The target was inorganic pyrophosphatase.

Target sequence: MTSSGTVVGFEGISPCSLPLSSQASFWQALDALVASSSIIIDRPRGTAHPRYADDIYPLDYGYLQETSSNDGSGIDVWVGTQAKKNVCAIIVAIDLHKRDSEIKILLGCTLEEKHIILERHNQGKQSAILIEAKVEEV

Starting minibinder sequence: QSLLGRIEDATEELKEYARATGNEAHFASAIESLENLARRLRENLERMAGEEGSRDYDYMLNDAEMKFGRLLDRVARLKAQQ

In silico complex, binder last:
Amino acid sequence: MTSSGTVVGFEGISPCSLPLSSQASFWQALDALVASSSIIIDRPRGTAHPRYADDIYPLDYGYLQETSSNDGSGIDVWVGTQAKKNVCAIIVAIDLHKRDSEIKILLGCTLEEKHIILERHNQGKQSAILIEAKVEEV
Amino acid sequence: QSLLGRIEDATEELKEYARATGNEAHFASAIESLENLARRLRENLERMAGEEGSRDYDYMLNDAEMKFGRLLDRVARLKAQQ
Repeated sequence: MTSSGTVVGFEGISPCSLPLSSQASFWQALDALVASSSIIIDRPRGTAHPRYADDIYPLDYGYLQETSSNDGSGIDVWVGTQAKKNVCAIIVAIDLHKRDSEIKILLGCTLEEKHIILERHNQGKQSAILIEAKVEEV
Repeated sequence: QSLLGRIEDATEELKEYARATGNEAHFASAIESLENLARRLRENLERMAGEEGSRDYDYMLNDAEMKFGRLLDRVARLKAQQ
């Protein structure tokens, strides 16, 4: 690995070509993190944004207690309506105003809920992709 | 009082508390997190100067305020553990 901040192509390696076992390890790590953390909802579904009354939270939004994101606050979670609250996806967001990136963990979200949340994170100067959790078959 | 001022005041209060109780190491990570939040908010306020009142500006402030609340909760838990 060369120094950070330099664009260097890694010949023969890309994220899309990684073995399935390394992807499963990532999802297993997320499962373990969620299982060992308390989920705190500080923006309940149906409540308005504190500064923007017409922006209603479509699902419970909060964070994993005792975890850290890039600014030291907990890792964000969206909690869907499925009975089983397993990790079903992540959103990877880039915010051009804040000049940061964050992941947000989706727990128990339906397909429609994933779409709603993804669209929410593709507004203004924020852009995001959604990556669905994958189970490695043995 | 501005959100940035509130974060900066809370940071200094925690530093003084940590010093007064002899617990600087226990709070070091939380203090760093508060300092980083204040620094990033200051940078964002500068980048978005002239956009006050826009949706993007309000979302940026709400995000910072939410993260501040989460860090204050973490500080409270750390105080309970000492």

All structures, and all judgments of whether an edit strengthened, weakened or maintained binding, were computed rather than measured.

The first candidate changed binder tyrosine 59 to arginine, in helix 3, and was predicted to bind about as well as the starting design. Tyrosine had rested against target His49 and hydrogen-bonded to target Asp55, whereas arginine bonded to target Gln123. Binder Glu51 also lost its hydrogen bond to target His97. The starting design remained the running best.

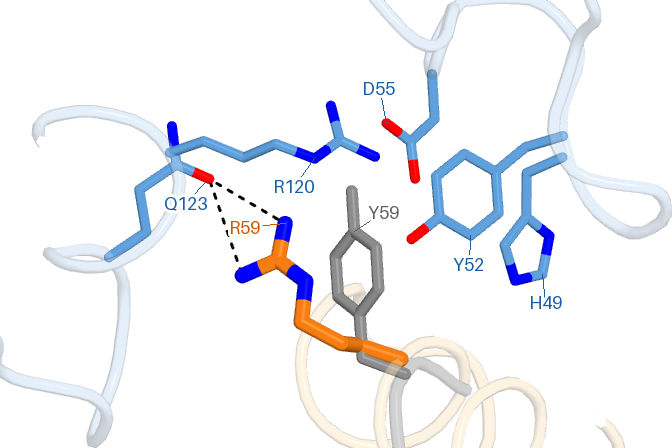
Tyrosine 59 (gray) to arginine (orange), with target residues including His49, Asp55 and Gln123 in blue. In every panel, a dashed line is a polar contact in that particular model; the discussion ignores those that don't recur across predictions.

Phenylalanine 27 to tyrosine, in helix 2, was predicted to be tolerated, without gain, and was not kept. Neither ring made lasting contact with the target. Binder Arg70 lost its hydrogen bond to the backbone of target Gly62, at no evident cost.

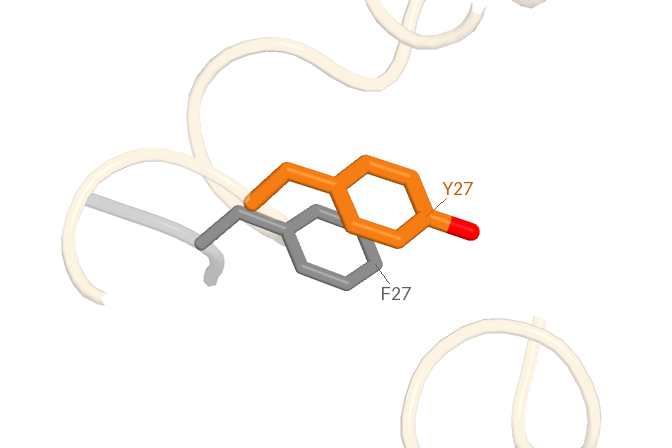
Phenylalanine 27 to tyrosine, with no target residue near enough to draw.

With asparagine 62 to aspartate, in helix 3, predicted binding was stronger. Both side chains lay against target His49 and Pro50, but a hydrogen bond to target Arg43 became a salt bridge. Pairing that arginine with a negative charge probably outweighed the loss of binder Glu51's hydrogen bond to target His97. This candidate became the running best.

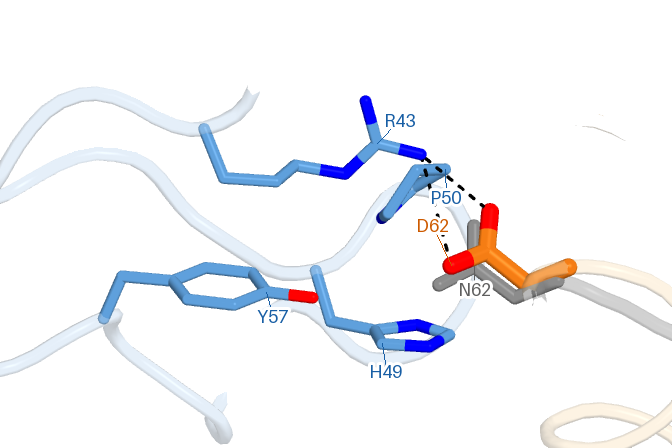
Asparagine 62 to aspartate, with target Arg43, His49 and Pro50.

A candidate combining asparagine 44 to tyrosine, in helix 2, with aspartate 62 to tryptophan was expected to bind much like the running best. Position 44 still touched target Lys98. Tryptophan stayed against target His49 and Pro50 but gave up the salt bridge to Arg43, which binder Asp63 took over, perhaps in compensation. Neither edit was carried forward.

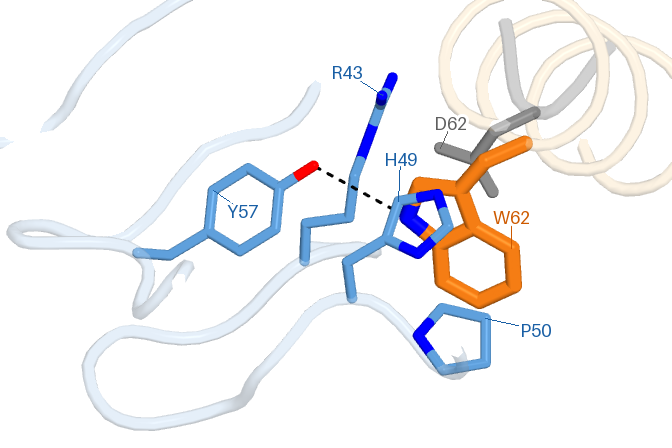
Aspartate 62 to tryptophan, with target Arg43, His49 and Pro50.

Arginine 47 to glutamate, in helix 2, was predicted to be damaging and was dropped. Arginine had hydrogen-bonded to the backbone of target His97 and lain along target Arg99 despite their shared charge. The shorter glutamate only grazed His97 and formed no salt bridge with Arg99. Reach and backbone bonding therefore seemed to matter more than removing the repulsion.

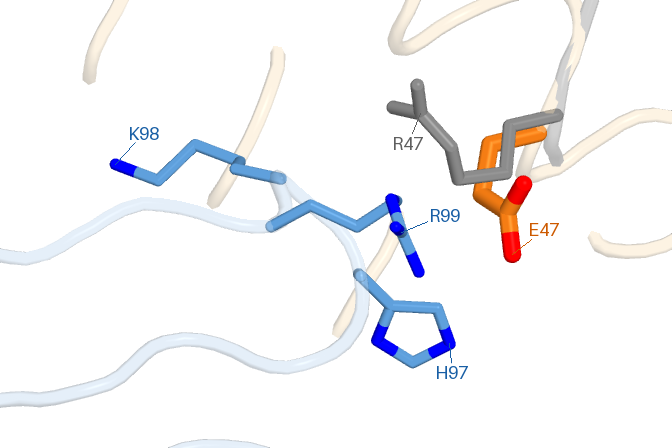
Arginine 47 to glutamate, with target His97, Lys98 and Arg99.

Changing methionine 66 to phenylalanine, in helix 3, gave a candidate predicted to bind worse. Methionine had fitted against target Asp42, Arg43 and Tyr61. The ring lost Tyr61, and binder Asp62 lost contact with target Pro50. A flexible chain apparently suited this space better than a rigid ring, and methionine stayed.

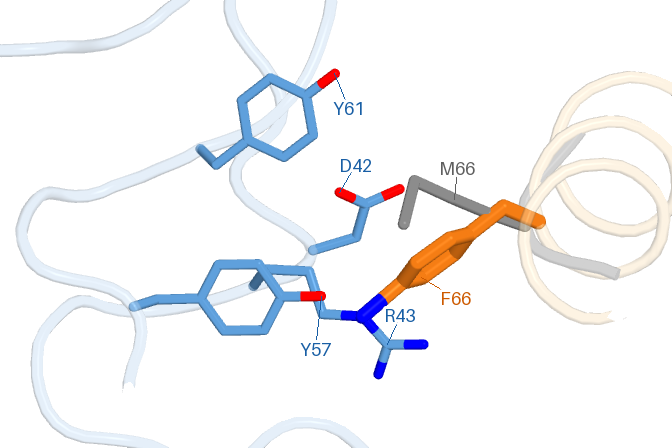
Methionine 66 to phenylalanine, with target Asp42, Arg43 and Tyr61.

Aspartate 62 to tyrosine left predicted binding about the same and was not adopted. The ring sat against target Arg43, His49 and Pro50, and the salt bridge to Arg43 again passed to binder Asp63. Together with the tryptophan candidate, this suggested that the target arginine could accept an acidic partner from either binder position.

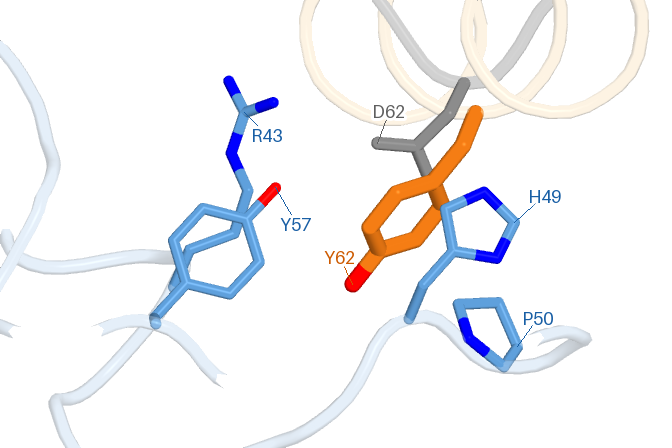
Aspartate 62 to tyrosine, with target Arg43, His49 and Pro50.

Aspartate 63 to glutamate, in helix 3, was predicted to be tolerated, and the running best was unchanged. Both acids formed a salt bridge with target Lys98 while lying near the like-charged target Glu102. The longer chain also approached target Asp76, so its extra reach found no new favorable partner.

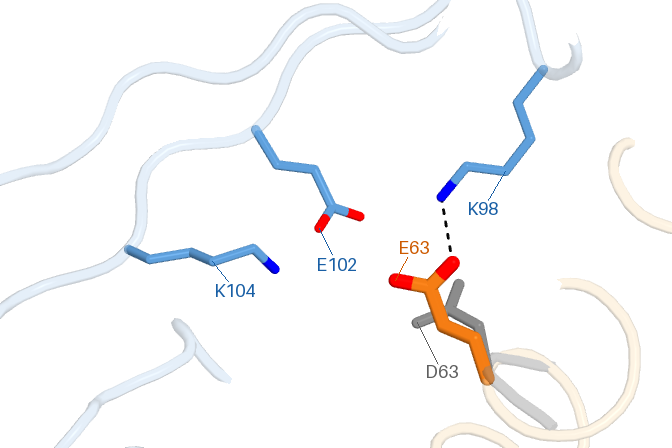
Aspartate 63 to glutamate, with target Lys98, Glu102 and Lys104.

The candidate carrying histidine 26 to leucine, in helix 2, was about as likely to bind as the running best, by the model. Neither residue engaged the target consistently, which probably explained why the loss of polarity mattered little. The edit was not kept.

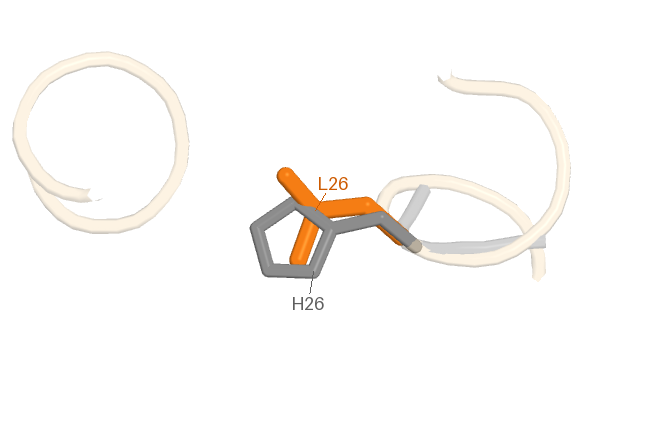
Histidine 26 to leucine, with no target residue near enough to draw.

Glutamate 51 to tyrosine, in the loop between helices 2 and 3, was predicted to be advantageous. In the running best, glutamate had only brushed target His97, whereas tyrosine settled against it. A broad aromatic ring plausibly covered the histidine better than a mobile, charged chain. This candidate, carrying Asp62 and Tyr51, became the running best.

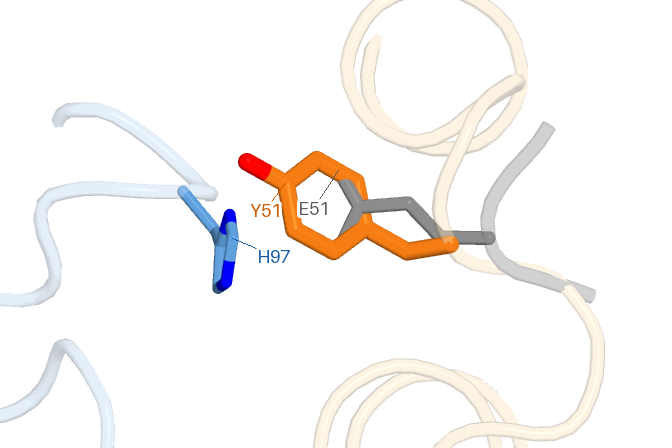
Glutamate 51 to tyrosine, with target His97.

After the edit of arginine 70 to glycine, in helix 3, predicted binding was far weaker. Arginine had formed salt bridges with target Asp42 and Asp76 and leaned on target Tyr63. Glycine retained only a faint contact with Tyr63. Losing the charge pairs was the likely cause, though glycine can also destabilize a helix. The edit was discarded.

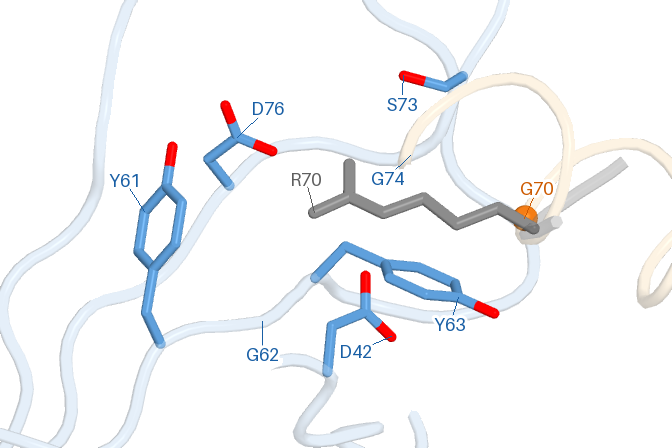
Arginine 70 to glycine, with target Asp42, Tyr63 and Asp76.

Glycine 50 to alanine, in the loop, and aspartate 73 to arginine, in helix 3, together gave a candidate expected to be a stronger binder. Position 50 had no stable target contact before or after. Aspartate had scarcely reached target Tyr63, but arginine hydrogen-bonded to it, and binder Arg70 gained bonds to the backbones of target Gly62 and Gly74. These bonds may have contributed, although neither edit was tested alone. Both joined the running best.

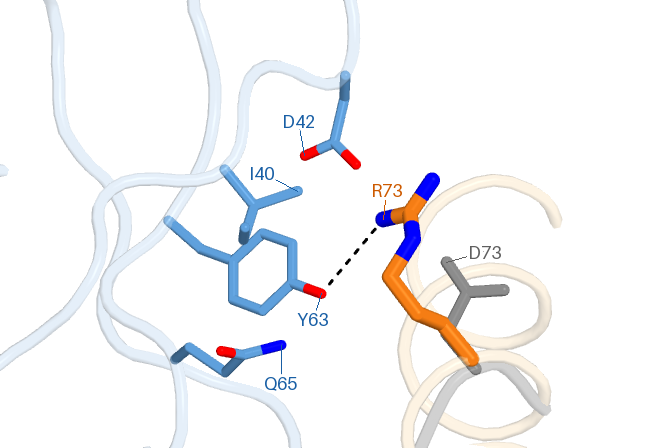
Aspartate 73 to arginine, with target Asp42, Tyr63 and Gln65.

Arginine 70 to phenylalanine was predicted to be severely damaging and was rejected. The ring lay against target Tyr63, Ser73 and Gly74, but the salt bridges to Asp42 and Asp76 disappeared, as did the backbone bonds to Gly62 and Gly74. Several contacts elsewhere also lapsed. Nonpolar bulk seemed a poor substitute for arginine's charge and hydrogen-bond donors.

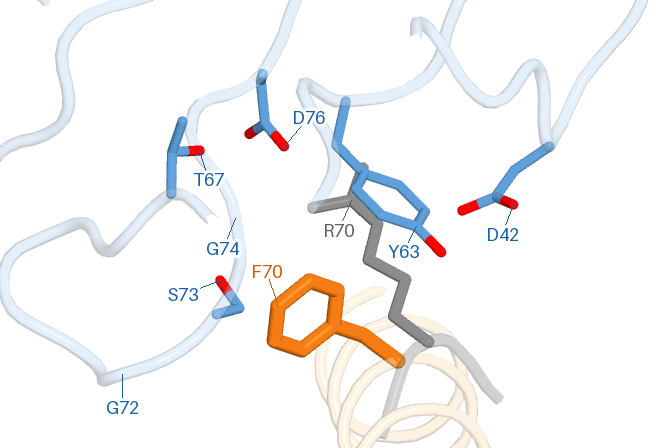
Arginine 70 to phenylalanine, with target Asp42, Tyr63, Gly74 and Asp76.

With arginine 70 to glutamate, the candidate was much less likely to bind, by the model, and was set aside. Glutamate preserved the contact with target Tyr63 and a backbone bond to Gly74, but placed a negative charge beside target Asp42 and Asp76. Attraction had presumably turned into repulsion.

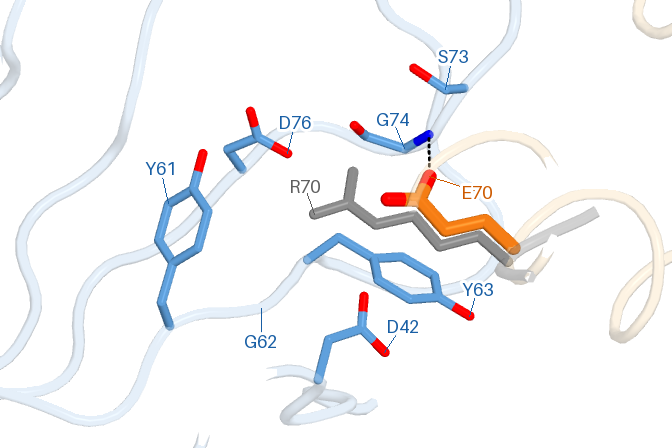
Arginine 70 to glutamate, with target Asp42, Tyr63, Gly74 and Asp76.

Methionine 66 to arginine was expected to yield a weaker binder. Arginine kept methionine's contacts and added salt bridges to target Asp42 and Asp76, plus hydrogen bonds to Tyr61 and the Gly62 backbone. However, it brought positive charge near target Arg43, and binder Arg70 lost its own bridge to Asp42. The new arginine may thus have competed for an acid that was already paired. The edit was not retained.

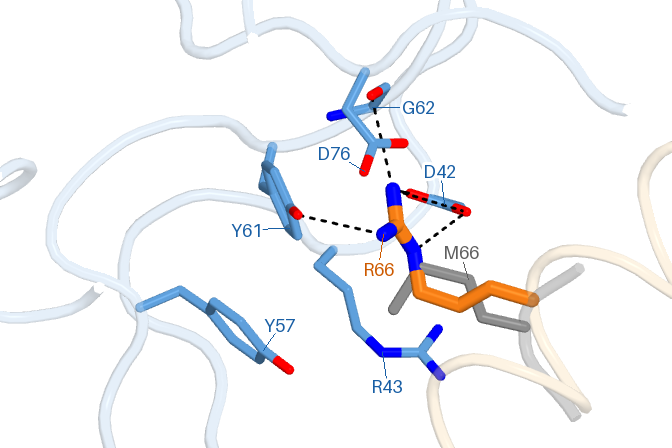
Methionine 66 to arginine, with target Asp42, Arg43, Tyr61 and Asp76.

The candidate with arginine 70 to tyrosine was predicted to bind far worse, and arginine stayed. Like phenylalanine, tyrosine touched target Tyr63, Ser73 and Gly74, and it also hydrogen-bonded to the Thr67 backbone. That bond apparently could not replace arginine's salt bridges and backbone bonds.

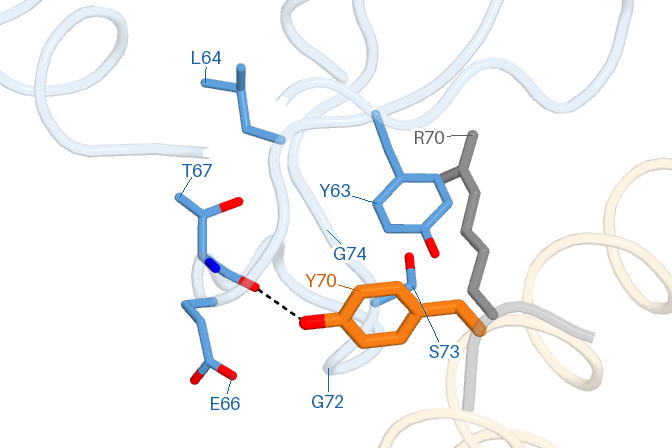
Arginine 70 to tyrosine, with target Tyr63, Thr67, Ser73 and Gly74.

Methionine 48 to aspartate, in helix 2, weakened predicted binding and was dropped. Aspartate maintained the contact with target His97 and added a hydrogen bond, but binder Asp56 lost its own bond to that histidine. Binder Arg47 also shifted its backbone bond from target Lys98 to His97. Merely exchanging hydrogen bonds may not have repaid the loss of methionine's nonpolar surface.

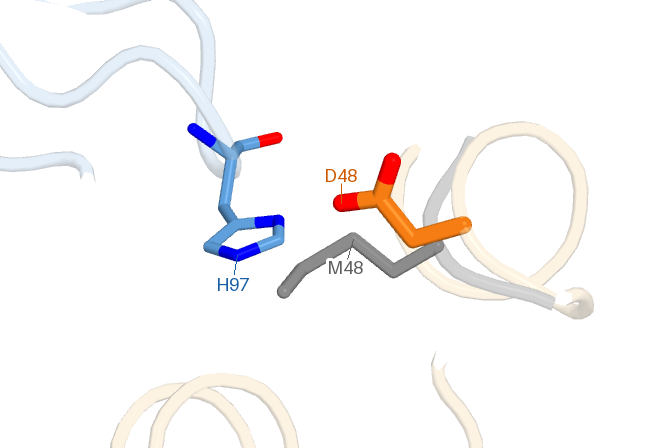
Methionine 48 to aspartate, with target His97.

Serine 33 to histidine, in helix 2, was predicted to be tolerated but was not carried forward. Both residues rested against target Gly72, and the larger side chain gained no further interaction.

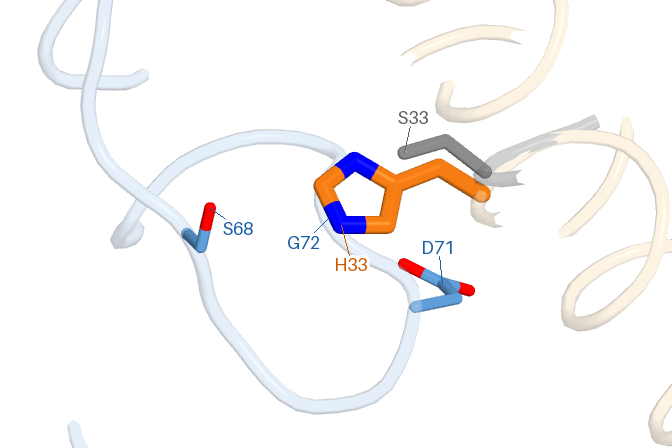
Serine 33 to histidine, with target Ser68, Asp71 and Gly72.

The best design overall combined glycine 50 to alanine, glutamate 51 to tyrosine, asparagine 62 to aspartate and aspartate 73 to arginine. It was predicted to bind far better than the starting design, and its interface was modelled with confidence.

Final minibinder sequence: QSLLGRIEDATEELKEYARATGNEAHFASAIESLENLARRLRENLERMAAYEGSRDYDYMLDDAEMKFGRLLRRVARLKAQQ

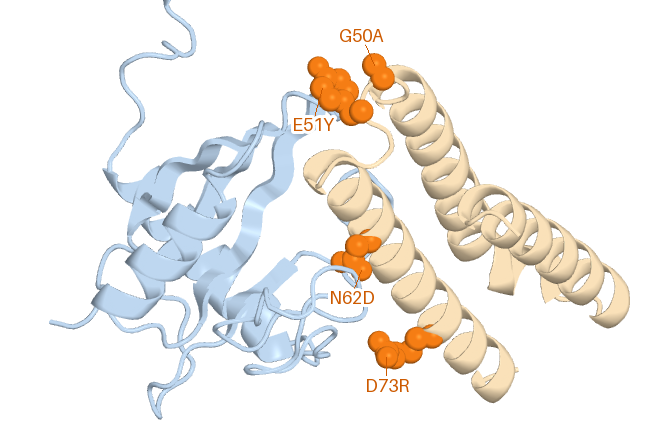
The final complex, with the target in pale blue, the binder in pale orange and side chains that differ from the start as orange spheres.

The predictions favored a binder whose helix 3 matched the target's charges. The clearest requirement was arginine at position 70, facing target Asp42 and Asp76, where glycine, glutamate and aromatic rings were all very costly. Methionine was preferred to phenylalanine or arginine at 66. Target Arg43 appeared to want an acidic partner, supplied by binder Asp62 or, when 62 was aromatic, by Asp63, while either acid at 63 could pair with target Lys98. Around target His97 to Arg99, the predictions favored a long arginine at binder position 47, a nonpolar methionine at 48 and an aromatic tyrosine at 51, each over an acidic residue. Binder Ala50 and Arg73 were favored as a pair, whereas the edits at 26, 27, 33 and 59 made little difference. The predictions also argued against adding polar contacts that displaced a neighboring binder residue from its partner.